# Shaping a helical minibinder against CheW

A methionine near the C-terminus of CheW offers a binder two kinds of grip: a flexible, oily side chain to lean against and a backbone available for hydrogen bonds. It belongs to a patch of helix, strand and loop on this chemotaxis protein from Pseudomonadota, the target of our 69-residue minibinder.

Target sequence: MSASAVMSGTFEPPLQVEEPLQYLTFLAAQEMYAVNTLSVREIIEYNQVTSVPMMPAFLRGVINLRGSVVPVVDLKARFGQGTTVLGSRTCIVILEAAKEGESQVLGVVVDSVSEVIEILDADIKPAPAFGNHIRTDFIRGMTKVRGDFVTLLQIEHVLCVDEMAGLMKV

Starting binder: NRRRWRRRMRRLRRRLKREAKRLIRKYRGNPRLARIFREFLEEADEAPDEKIEDLVAAFRFVLFLVERQ

Predicted structure:
């Protein structure tokens, strides 16, 4: 037994354990999308949204969320595909997007929220260079979930307050 | 309580109208902004008390966008 003494000094580096990130899946313009749940503050039932005059069509308006003003983007309109038709499952997903050290809180109108899933980074494929149904800079990547394609959004590009502010200059 | 709430809404409406008038004058040289603030002034005249806080929220969002220029 003494000859099998502990092999002192053997160092095995820790196995790299890929931790899956959690994503909220949702339906917009009849397509499945996802965002990292760390960006999701809450999900609320669609209710009245106060329109803002002379804004782009993708700005549905604003809501007052517990004393804070939150702009609400219509994702279908943001994708250039017309305005979301309100239904019984229509929701607003409240997102926080970081840009250049500044946090921006926006709501997005979606047709319905599906589920929270885990996606390994290794399972995320880059979007094609062309032929996408939405702007390529809105796409973080793509994956398949139970045989269906899901497009992961680059939310800081989709939800760009500076684009709206640029309209005030003219 | 409803009386206090209605008085608060009337004060907010008056403040919103005053600010919209000021901003219409301030931004005379920017037709888009002046028109936006005129629409807020008109809405402030017509909106029911129940909508005034929502209208103020929309107004504050426009001010936020103007500041980011």
């Amino acid at each position: 037994m003494s000859a099998s003494a502990v092999m002192s000094g053997t160092f095995e580096p820790p196995l790299q354990v890929e931790e899956p990130l959690q994503y909220l899946t949702f339906l917009a313009a009849q397509e499945m999308y996802a965002v990292n749940t760390l960006s999701v503050r809450e999900i609320i039932e669609y209710n009245q949204v106060t329109s803002v005059p002379m804004m782009p069509a993708f700005l549905r308006g604003v809501i007052n969320l517990r004393g804070s003003v939150v702009p609400v983007v219509d994702l279908k309109a943001r994708f250039g595909q017309g305005t979301t038709v309100l239904g019984s499952r229509t929701c607003i997903v409240i997102l926080e997007a970081a840009k250049e050290g500044e946090s921006q809180v926006l709501g997005v109108v979606v047709d319905s929220v599906s589920e929270v899933i885990e996606i390994l980074d290794a399972d995320i494929k880059p979007a094609p260079a062309f032929g996408n149904h939405i702007r390529t800079d809105f796409i973080r990547g793509m994956t398949k979930v139970r045989g269906d394609f899901v497009t992961l959004l680059q939310i800081e590009h989709v939800l760009c307050v500076d684009e709206m502010a640029g309209l005030m200059k003219v | 309580n409803r009386r206090r709430w209605r008085r608060r809404m009337r004060r907010l409406r008056r403040r919103l109208k005053r600010e919209a008038k000021r901003l219409i004058r301030k931004y005379r040289g920017n037709p888009r902004l002046a028109r936006i603030f005129r629409e807020f002034l008109e809405e402030a005249d017509e909106a029911p008390d129940e909508k005034i806080e929502d209208l103020v929220a929309a107004f504050r969002f426009v001010l936020f966008l103007v500041e980011r220029q």

All structures and outcomes here are computed, and nothing has been measured at the bench.

At the start, the binder's second helix lies along the target's Pro53, Met54 and Met168, that C-terminal methionine. Its third helix crosses strand residues Val62, Val69 and Pro71 and reaches the target's last helix. Each variant is built from, and compared with, the best design so far, called the parent.

## 1. R32Y+R68N+Q69I

The R32Y+R68N+Q69I variant is predicted to bind about as well as the parent. Binder Tyr32 keeps arginine's hydrogen bond to the target's Met54 backbone, drops the one to Leu167, and rests against Leu167 and Met168. Binder Asn68 gives up salt bridges to target Glu102 and Asp162, and Ile69 loses a hydrogen bond to Met168. Added packing may offset the lost polar contacts. The parent stays.

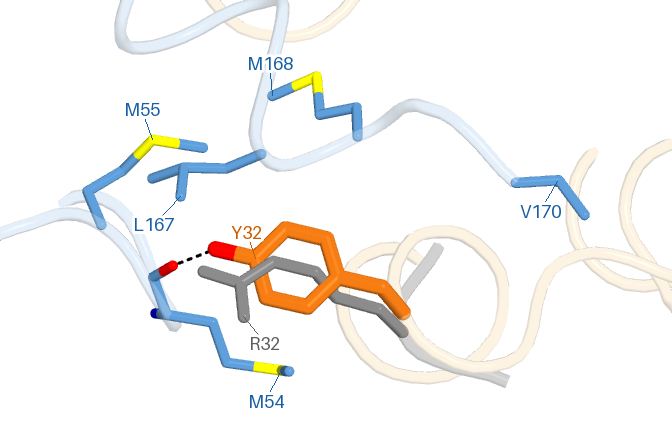
R32Y near target Met54, Leu167 and Met168, with the old side chain gray, the new one orange and target residues blue. These views use one predicted model apiece and draw its polar contacts as dashes; the text counts only contacts that most of the models share.

## 2. L33Y+F61V+V62H

The L33Y+F61V+V62H variant loses much of its predicted affinity, and no reliable complex emerges. In the parent, binder Phe61 covers target Leu59, Val62 and Pro71, a patch that valine is probably too small to span. The variant also puts larger, more polar rings at binder positions 33, beside target Met168, and 62, near target Val52 and Met55.

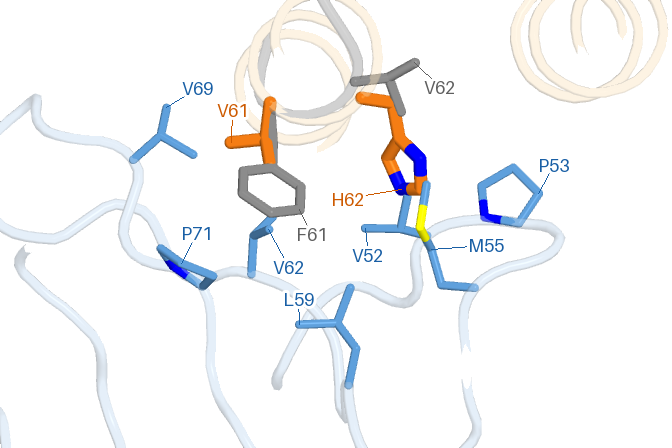
F61V and V62H laid onto the parent's pose, near target Val52, Met55, Leu59 and Pro71.

## 3. E39I+L65V+R68H

Modelled binding for E39I+L65V+R68H is severely impaired, with the binder's placement uncertain. The parent's Leu65 reaches target Met55, Met164 and Ala165, and a shorter, beta-branched valine may fall short while also suiting the helix less. Binder Glu39, against target Pro53, and the salt-bridging Arg68 are replaced too, so the cause could be shared.

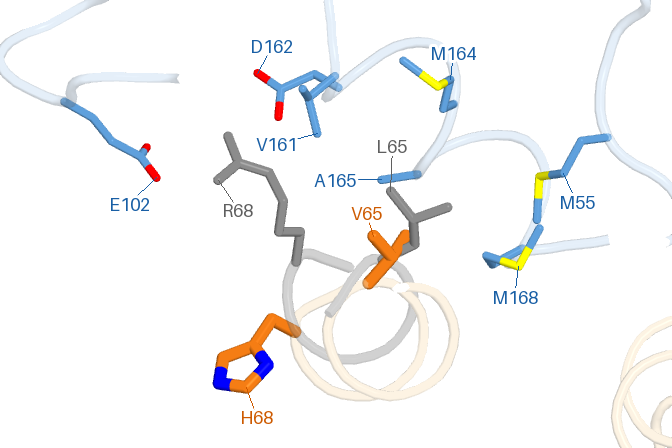
L65V and R68H laid onto the parent's pose, near target Met55, Glu102, Asp162 and Met164.

## 4. F61L+L65A+V66L

With F61L+L65A+V66L, computed affinity drops sharply and there is no trustworthy pose. Binder positions 61 and 65 both shrink, plausibly leaving hollows over the target's Leu59 and Met55. Enlarging binder Val66, which borders target Met168, does not rescue the design.

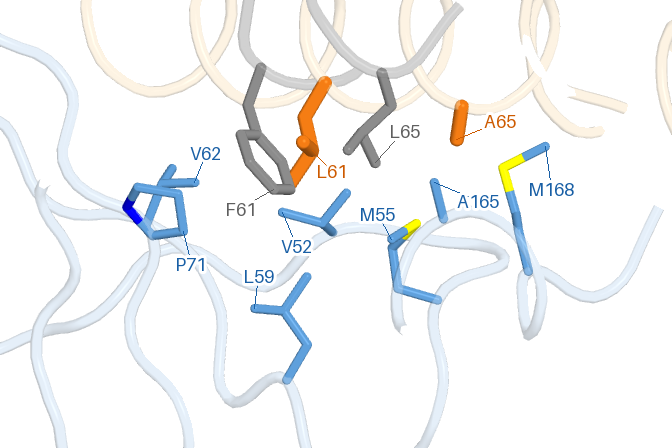
F61L and L65A near target Met55, Leu59, Val62 and Pro71.

## 5. R32E+L65V+Q69Y

The R32E+L65V+Q69Y variant is expected to bind far worse, and its docking is unresolved. Unlike the parent's Arg32, a charged glutamate cannot donate hydrogen bonds to the target's Met54 and Leu167 backbone. Binder Leu65 is shortened again, and Gln69, a hydrogen-bond partner of target Met168, becomes a bulky ring.

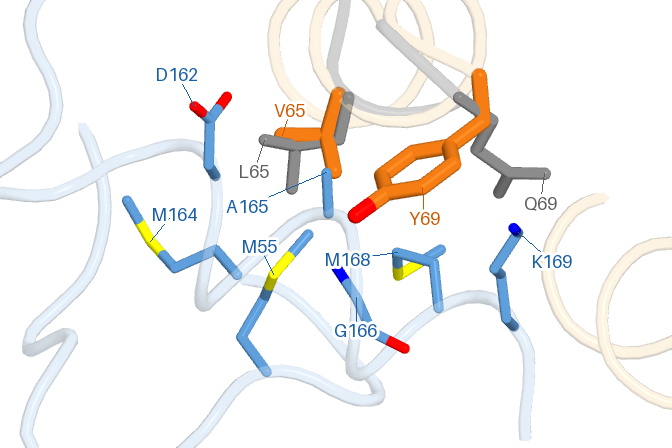
L65V and Q69Y near target Met55, Met164, Met168 and Lys169.

## 6. R32Y+A57L

The R32Y+A57L variant gains predicted affinity and becomes the parent. Binder Ala57 reached only target Val69, whereas leucine extends to Val62, Ile63 and Asn64 too. Binder Tyr32 again combines a hydrogen bond to target Met54 with packing against Leu167 and Met168.

Nearby, binder Arg60 gains a hydrogen bond to the target's Gly67 backbone, and Phe61 adds target Val52 and Val69. Hydrogen bonds from binder Lys51 to target Gln48 and from binder Gln69 to target Met168 disappear. Better filling of the strand surface is a plausible explanation, though neither substitution is tested alone.

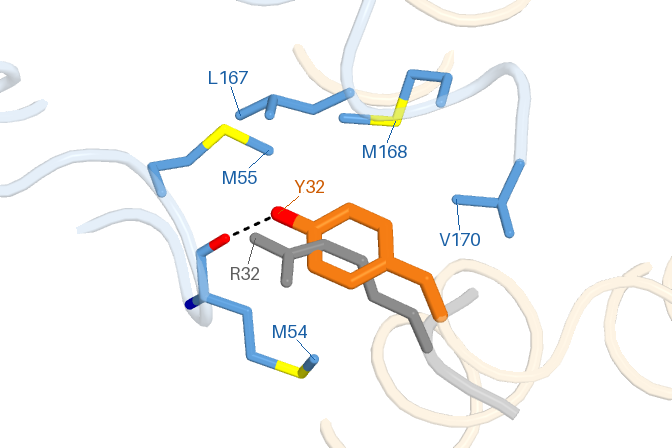
R32Y near target Met54, Leu167 and Met168.

## 7. D45E+Q69I

Modelled binding for D45E+Q69I is essentially unaltered, so the parent stays. Binder position 45 makes no lasting contact with either acid. Binder Ile69 keeps glutamine's packing against target Met168 and Lys169 without its hydrogen bond to the Lys169 backbone, suggesting that this bond is dispensable.

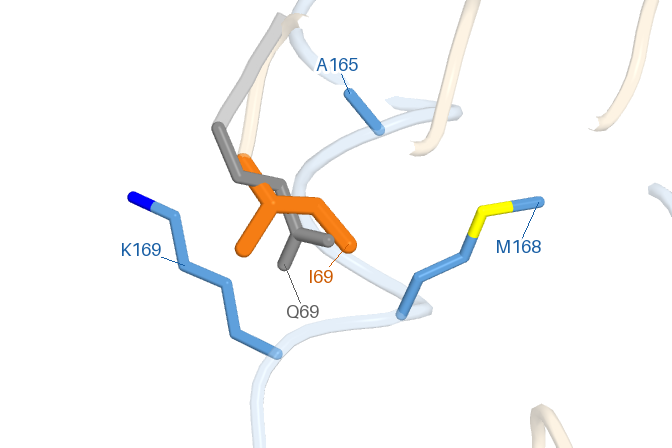
Q69I near target Ala165, Met168 and Lys169.

## 8. N30F+I36V+F61Y

After N30F+I36V+F61Y, computed affinity holds, and the parent is unchanged. Binder Phe30 trades asparagine's hydrogen bond to target Met168 for contact with Lys169. The smaller binder Val36 keeps target Met54 but loses Met168. Binder Tyr61 still covers target Leu59, Val62, Val69 and Pro71 while releasing Val52 and Met164, so its hydroxyl seems tolerated.

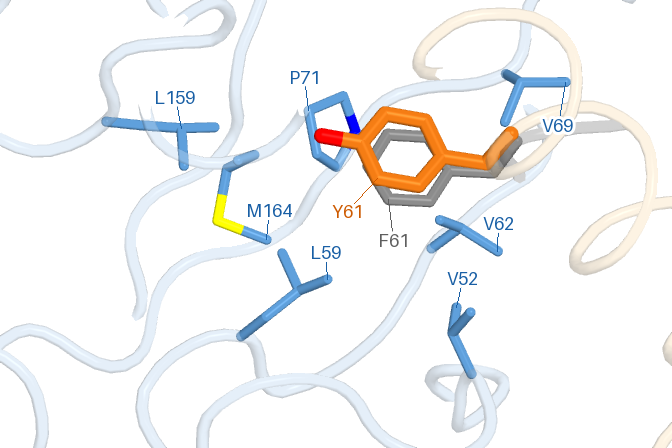
F61Y near target Leu59, Val62, Val69 and Pro71.

## 9. N30V+V66Y

The N30V+V66Y variant is predicted to bind much more weakly. Binder Val30 loses the hydrogen bond to target Met168 and finds no stable replacement, while Tyr66 touches Met168 as valine did. Binder Tyr32, though unedited, abandons target Met54 and Leu167 for Lys169. That displacement may account for the loss.

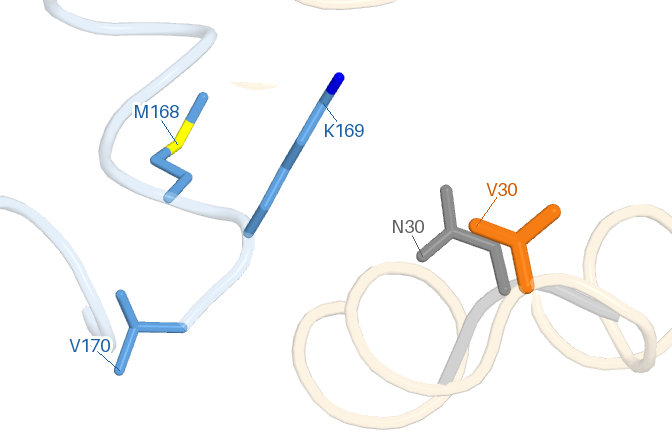
N30V near target Met168, Lys169 and Val170.

## 10. L33Y+E39M

The L33Y+E39M variant loses a great deal of predicted affinity and has no dependable pose. Tyrosine may crowd the spot where binder Leu33 meets target Met168. Methionine looks chemically reasonable in place of binder Glu39 beside target Pro53, and the old contacts do not reveal which substitution hurts.

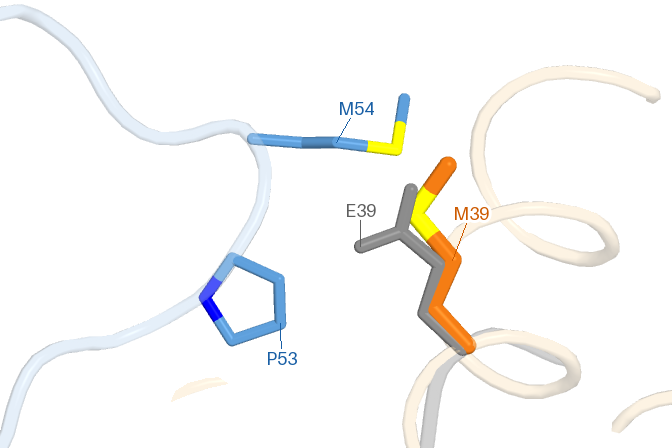
E39M laid onto the parent's pose, near target Pro53 and Met54.

## 11. Y32M+L57I+Q69E

Modelled binding for Y32M+L57I+Q69E is heavily impaired. Binder Met32 loses tyrosine's hydrogen bond and only grazes target Met54 and Leu167. Binder Ile57 keeps target Asn64 and Val69 but misses Val62 and Ile63, suggesting that the branch point of a side chain matters as well as its size. Binder Glu69 hardly reaches target Lys169 despite the opposite charge, and binder Arg60 lets go of target Gly67.

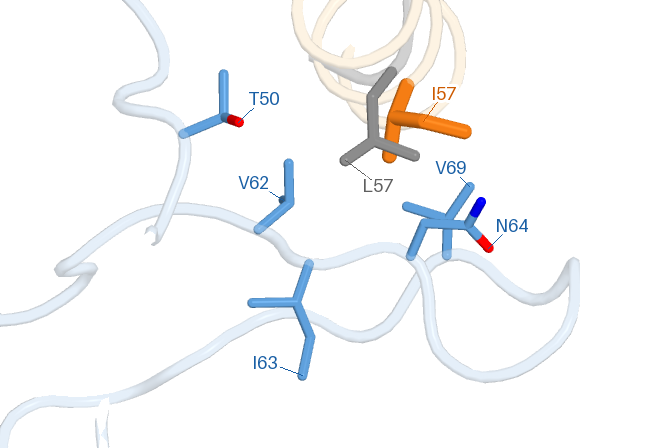
L57I near target Val62, Ile63, Asn64 and Val69.

## 12. I36S+A58F

As a result of I36S+A58F, computed affinity falls steeply, leaving no credible complex. Serine removes the hydrophobic bulk that binder Ile36 places against target Met54 and Met168. Binder Ala58 already touches target Val52, so there may be no room for a phenyl ring.

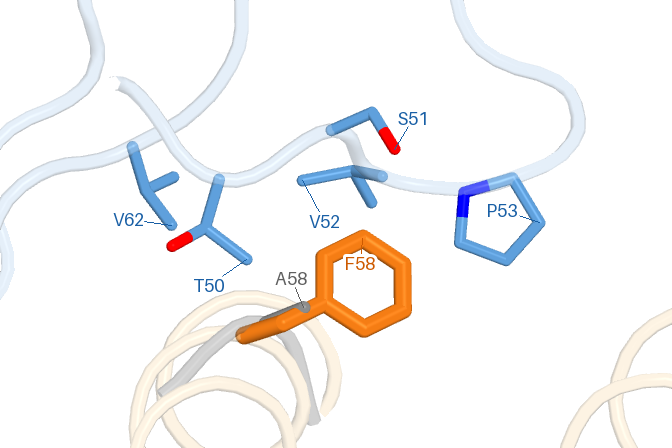
A58F laid onto the parent's pose, near target Thr50, Val52 and Pro53.

## 13. F61Q+R68N

The F61Q+R68N variant is expected to bind far worse and cannot be placed with confidence. Binder Arg68 would lose its salt bridges, but variant 1 absorbed that same substitution. Suspicion therefore falls on binder Gln61, whose polar amide is a poor match for target Leu59, Val62 and Pro71.

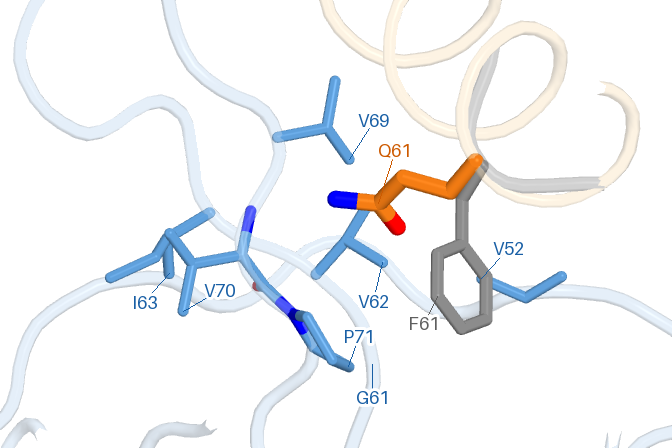
F61Q laid onto the parent's pose, near target Val52, Val62, Val69 and Pro71.

## 14. E39H+D54R

The E39H+D54R variant suffers a large loss of predicted affinity, with no settled binding mode. The parent's Glu39 and Asp54 lie against target Pro53 and Thr50, respectively, and neither forms a salt bridge with the target. Removing two acids from an arginine-rich binder might unsettle its helices, but the contacts offer no clear explanation.

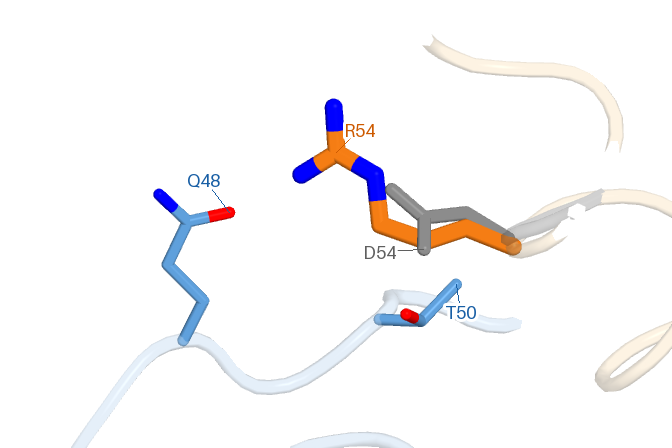
D54R laid onto the parent's pose, near target Gln48 and Thr50.

## 15. Y32V+F64Q

Modelled binding for Y32V+F64Q is impaired. Binder Val32 touches target Val170 in place of Met54, Leu167 and Met168, and has no side-chain hydrogen bond to offer. Binder Gln64 gives up phenylalanine's contact with target Val161 and merely brushes Val69. Both rings probably supplied useful reach.

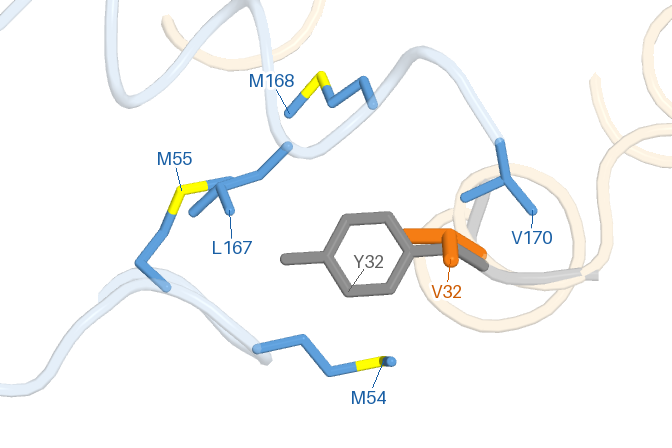
Y32V near target Met54, Leu167, Met168 and Val170.

## 16. R60K+F61L+F64M

With R60K+F61L+F64M, computed affinity decreases. Binder Lys60 stays against target Val69 but lacks arginine's hydrogen bond to Gly67. Binder Leu61 loses target Val52, Leu59 and Met164, Met64 loses target Val161, and binder Leu65 slips off target Met55. The substitutions look conservative, yet together they thin the interface.

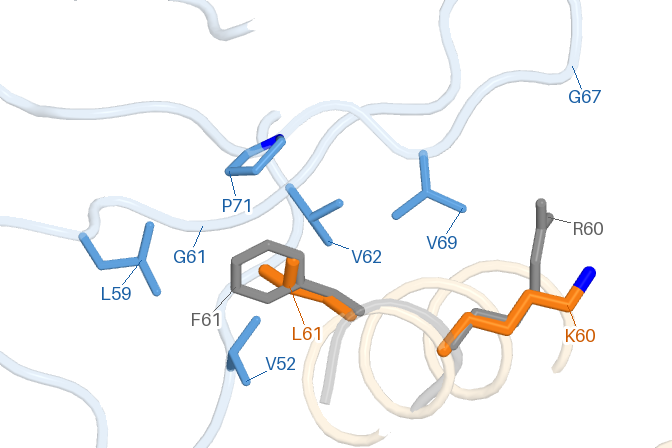
F61L and R60K near target Leu59, Val62, Gly67 and Val69.

## 17. R60L+Q69Y

The R60L+Q69Y variant is predicted to bind less well. Binder Leu60 retains neither the hydrogen bond to target Gly67 nor the contact with Val69, which suggests that arginine's length and polar tip both count. Binder Tyr69 touches target Lys169 but no longer bonds to it or reaches Met168.

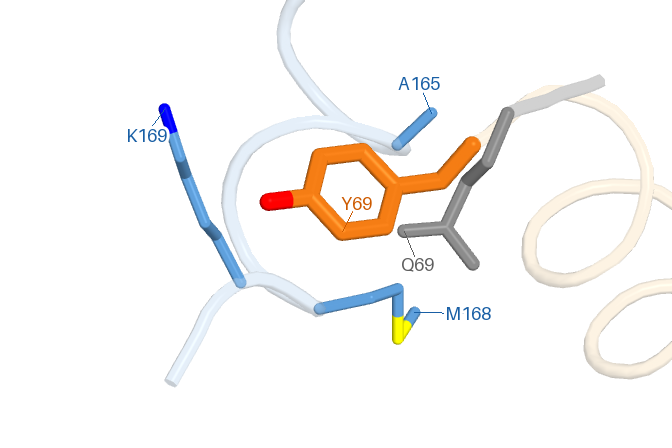
Q69Y near target Ala165, Met168 and Lys169.

## 18. N30F+F61Y+Q69I

The N30F+F61Y+Q69I variant gains predicted affinity and becomes the parent. Binder Phe30 and Ile69 exchange hydrogen bonding for purely nonpolar contact, both with target Lys169 and Ile69 with Met168 as well. Binder Tyr61 covers target Leu59, Val62, Val69 and Pro71. Binder Tyr32 leaves target Leu167 to lie against Val170, forming a backbone-to-backbone hydrogen bond there.

Each substitution appeared earlier in a neutral variant. Unlike variant 8, this one keeps Ile36 and adds Ile69, so the benefit may come from a combined grip on the target's tail.

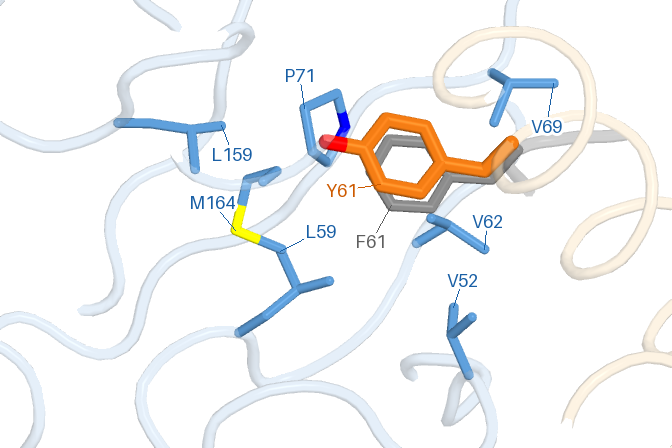
F61Y near target Leu59, Val62, Val69 and Pro71.

## 19. D54E+Y61K+R68A

Modelled binding for D54E+Y61K+R68A is drastically impaired, with no convincing pose. Lysine at binder position 61 would put a charge on the hydrophobic patch that tyrosine covers, a likely penalty. Binder Ala68 also forfeits the salt bridge to target Glu102, and Glu54 lengthens the side chain beside target Thr50.

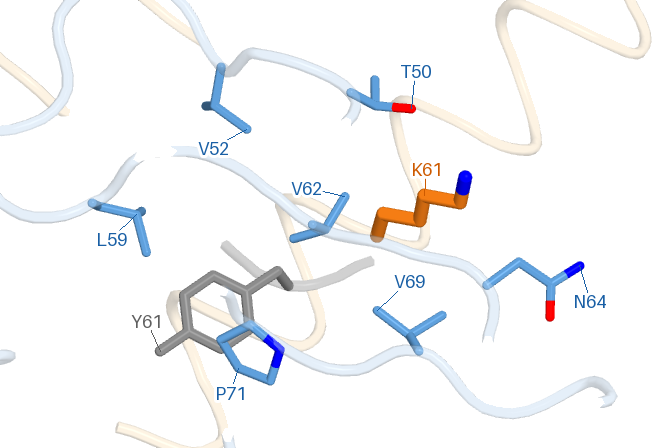
Y61K laid onto the parent's pose, near target Leu59, Val62, Val69 and Pro71.

## What CheW wants from a binder

Variant 18 is the best design overall. It carries N30F+R32Y+A57L+F61Y+Q69I, has a confidently modelled interface, and is predicted to bind far better than the start.

Final binder: NRRRWRRRMRRLRRRLKREAKRLIRKYRGFPYLARIFREFLEEADEAPDEKIEDLVLAFRYVLFLVERI

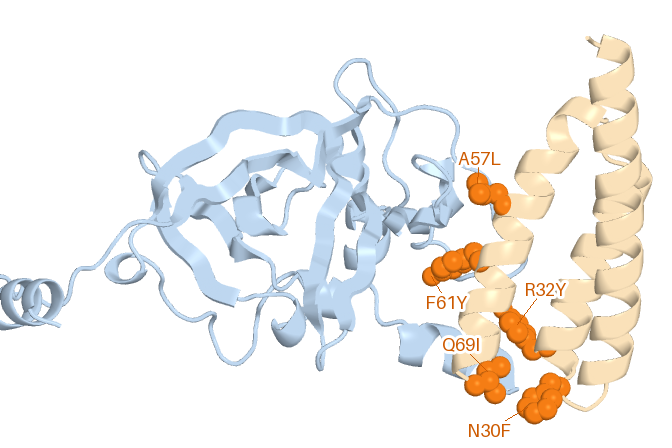
The final complex, with the target pale blue, the binder pale orange and side chains that differ from the start as orange spheres.

Over the target's strands, the predictions favor phenylalanine or tyrosine at binder position 61, leucine at 57, and an arginine at 60 that reaches the target's Gly67 backbone. Against the target's last helix, they favor keeping binder Phe64 and Leu65. Binder Arg68 pairs with target Glu102, although one variant manages without it.

Around the target's Met54 and Met168, they favor binder Tyr32, which both packs and donates a hydrogen bond, supported by the aliphatic Leu33 and Ile36. Hydrophobic Phe30 and Ile69 suit the neighboring target Lys169 in the final combination.

The changes to avoid in the binder are a nonaromatic residue at 61, a smaller one at 65, bulky rings at 33 or 58, and replacement of Glu39 or Asp54. Each appears only in variants with poorer predicted binding, though always alongside other substitutions. Above all, the predictions favor well-fitted hydrophobic side chains, backed by hydrogen bonds to the target's backbone.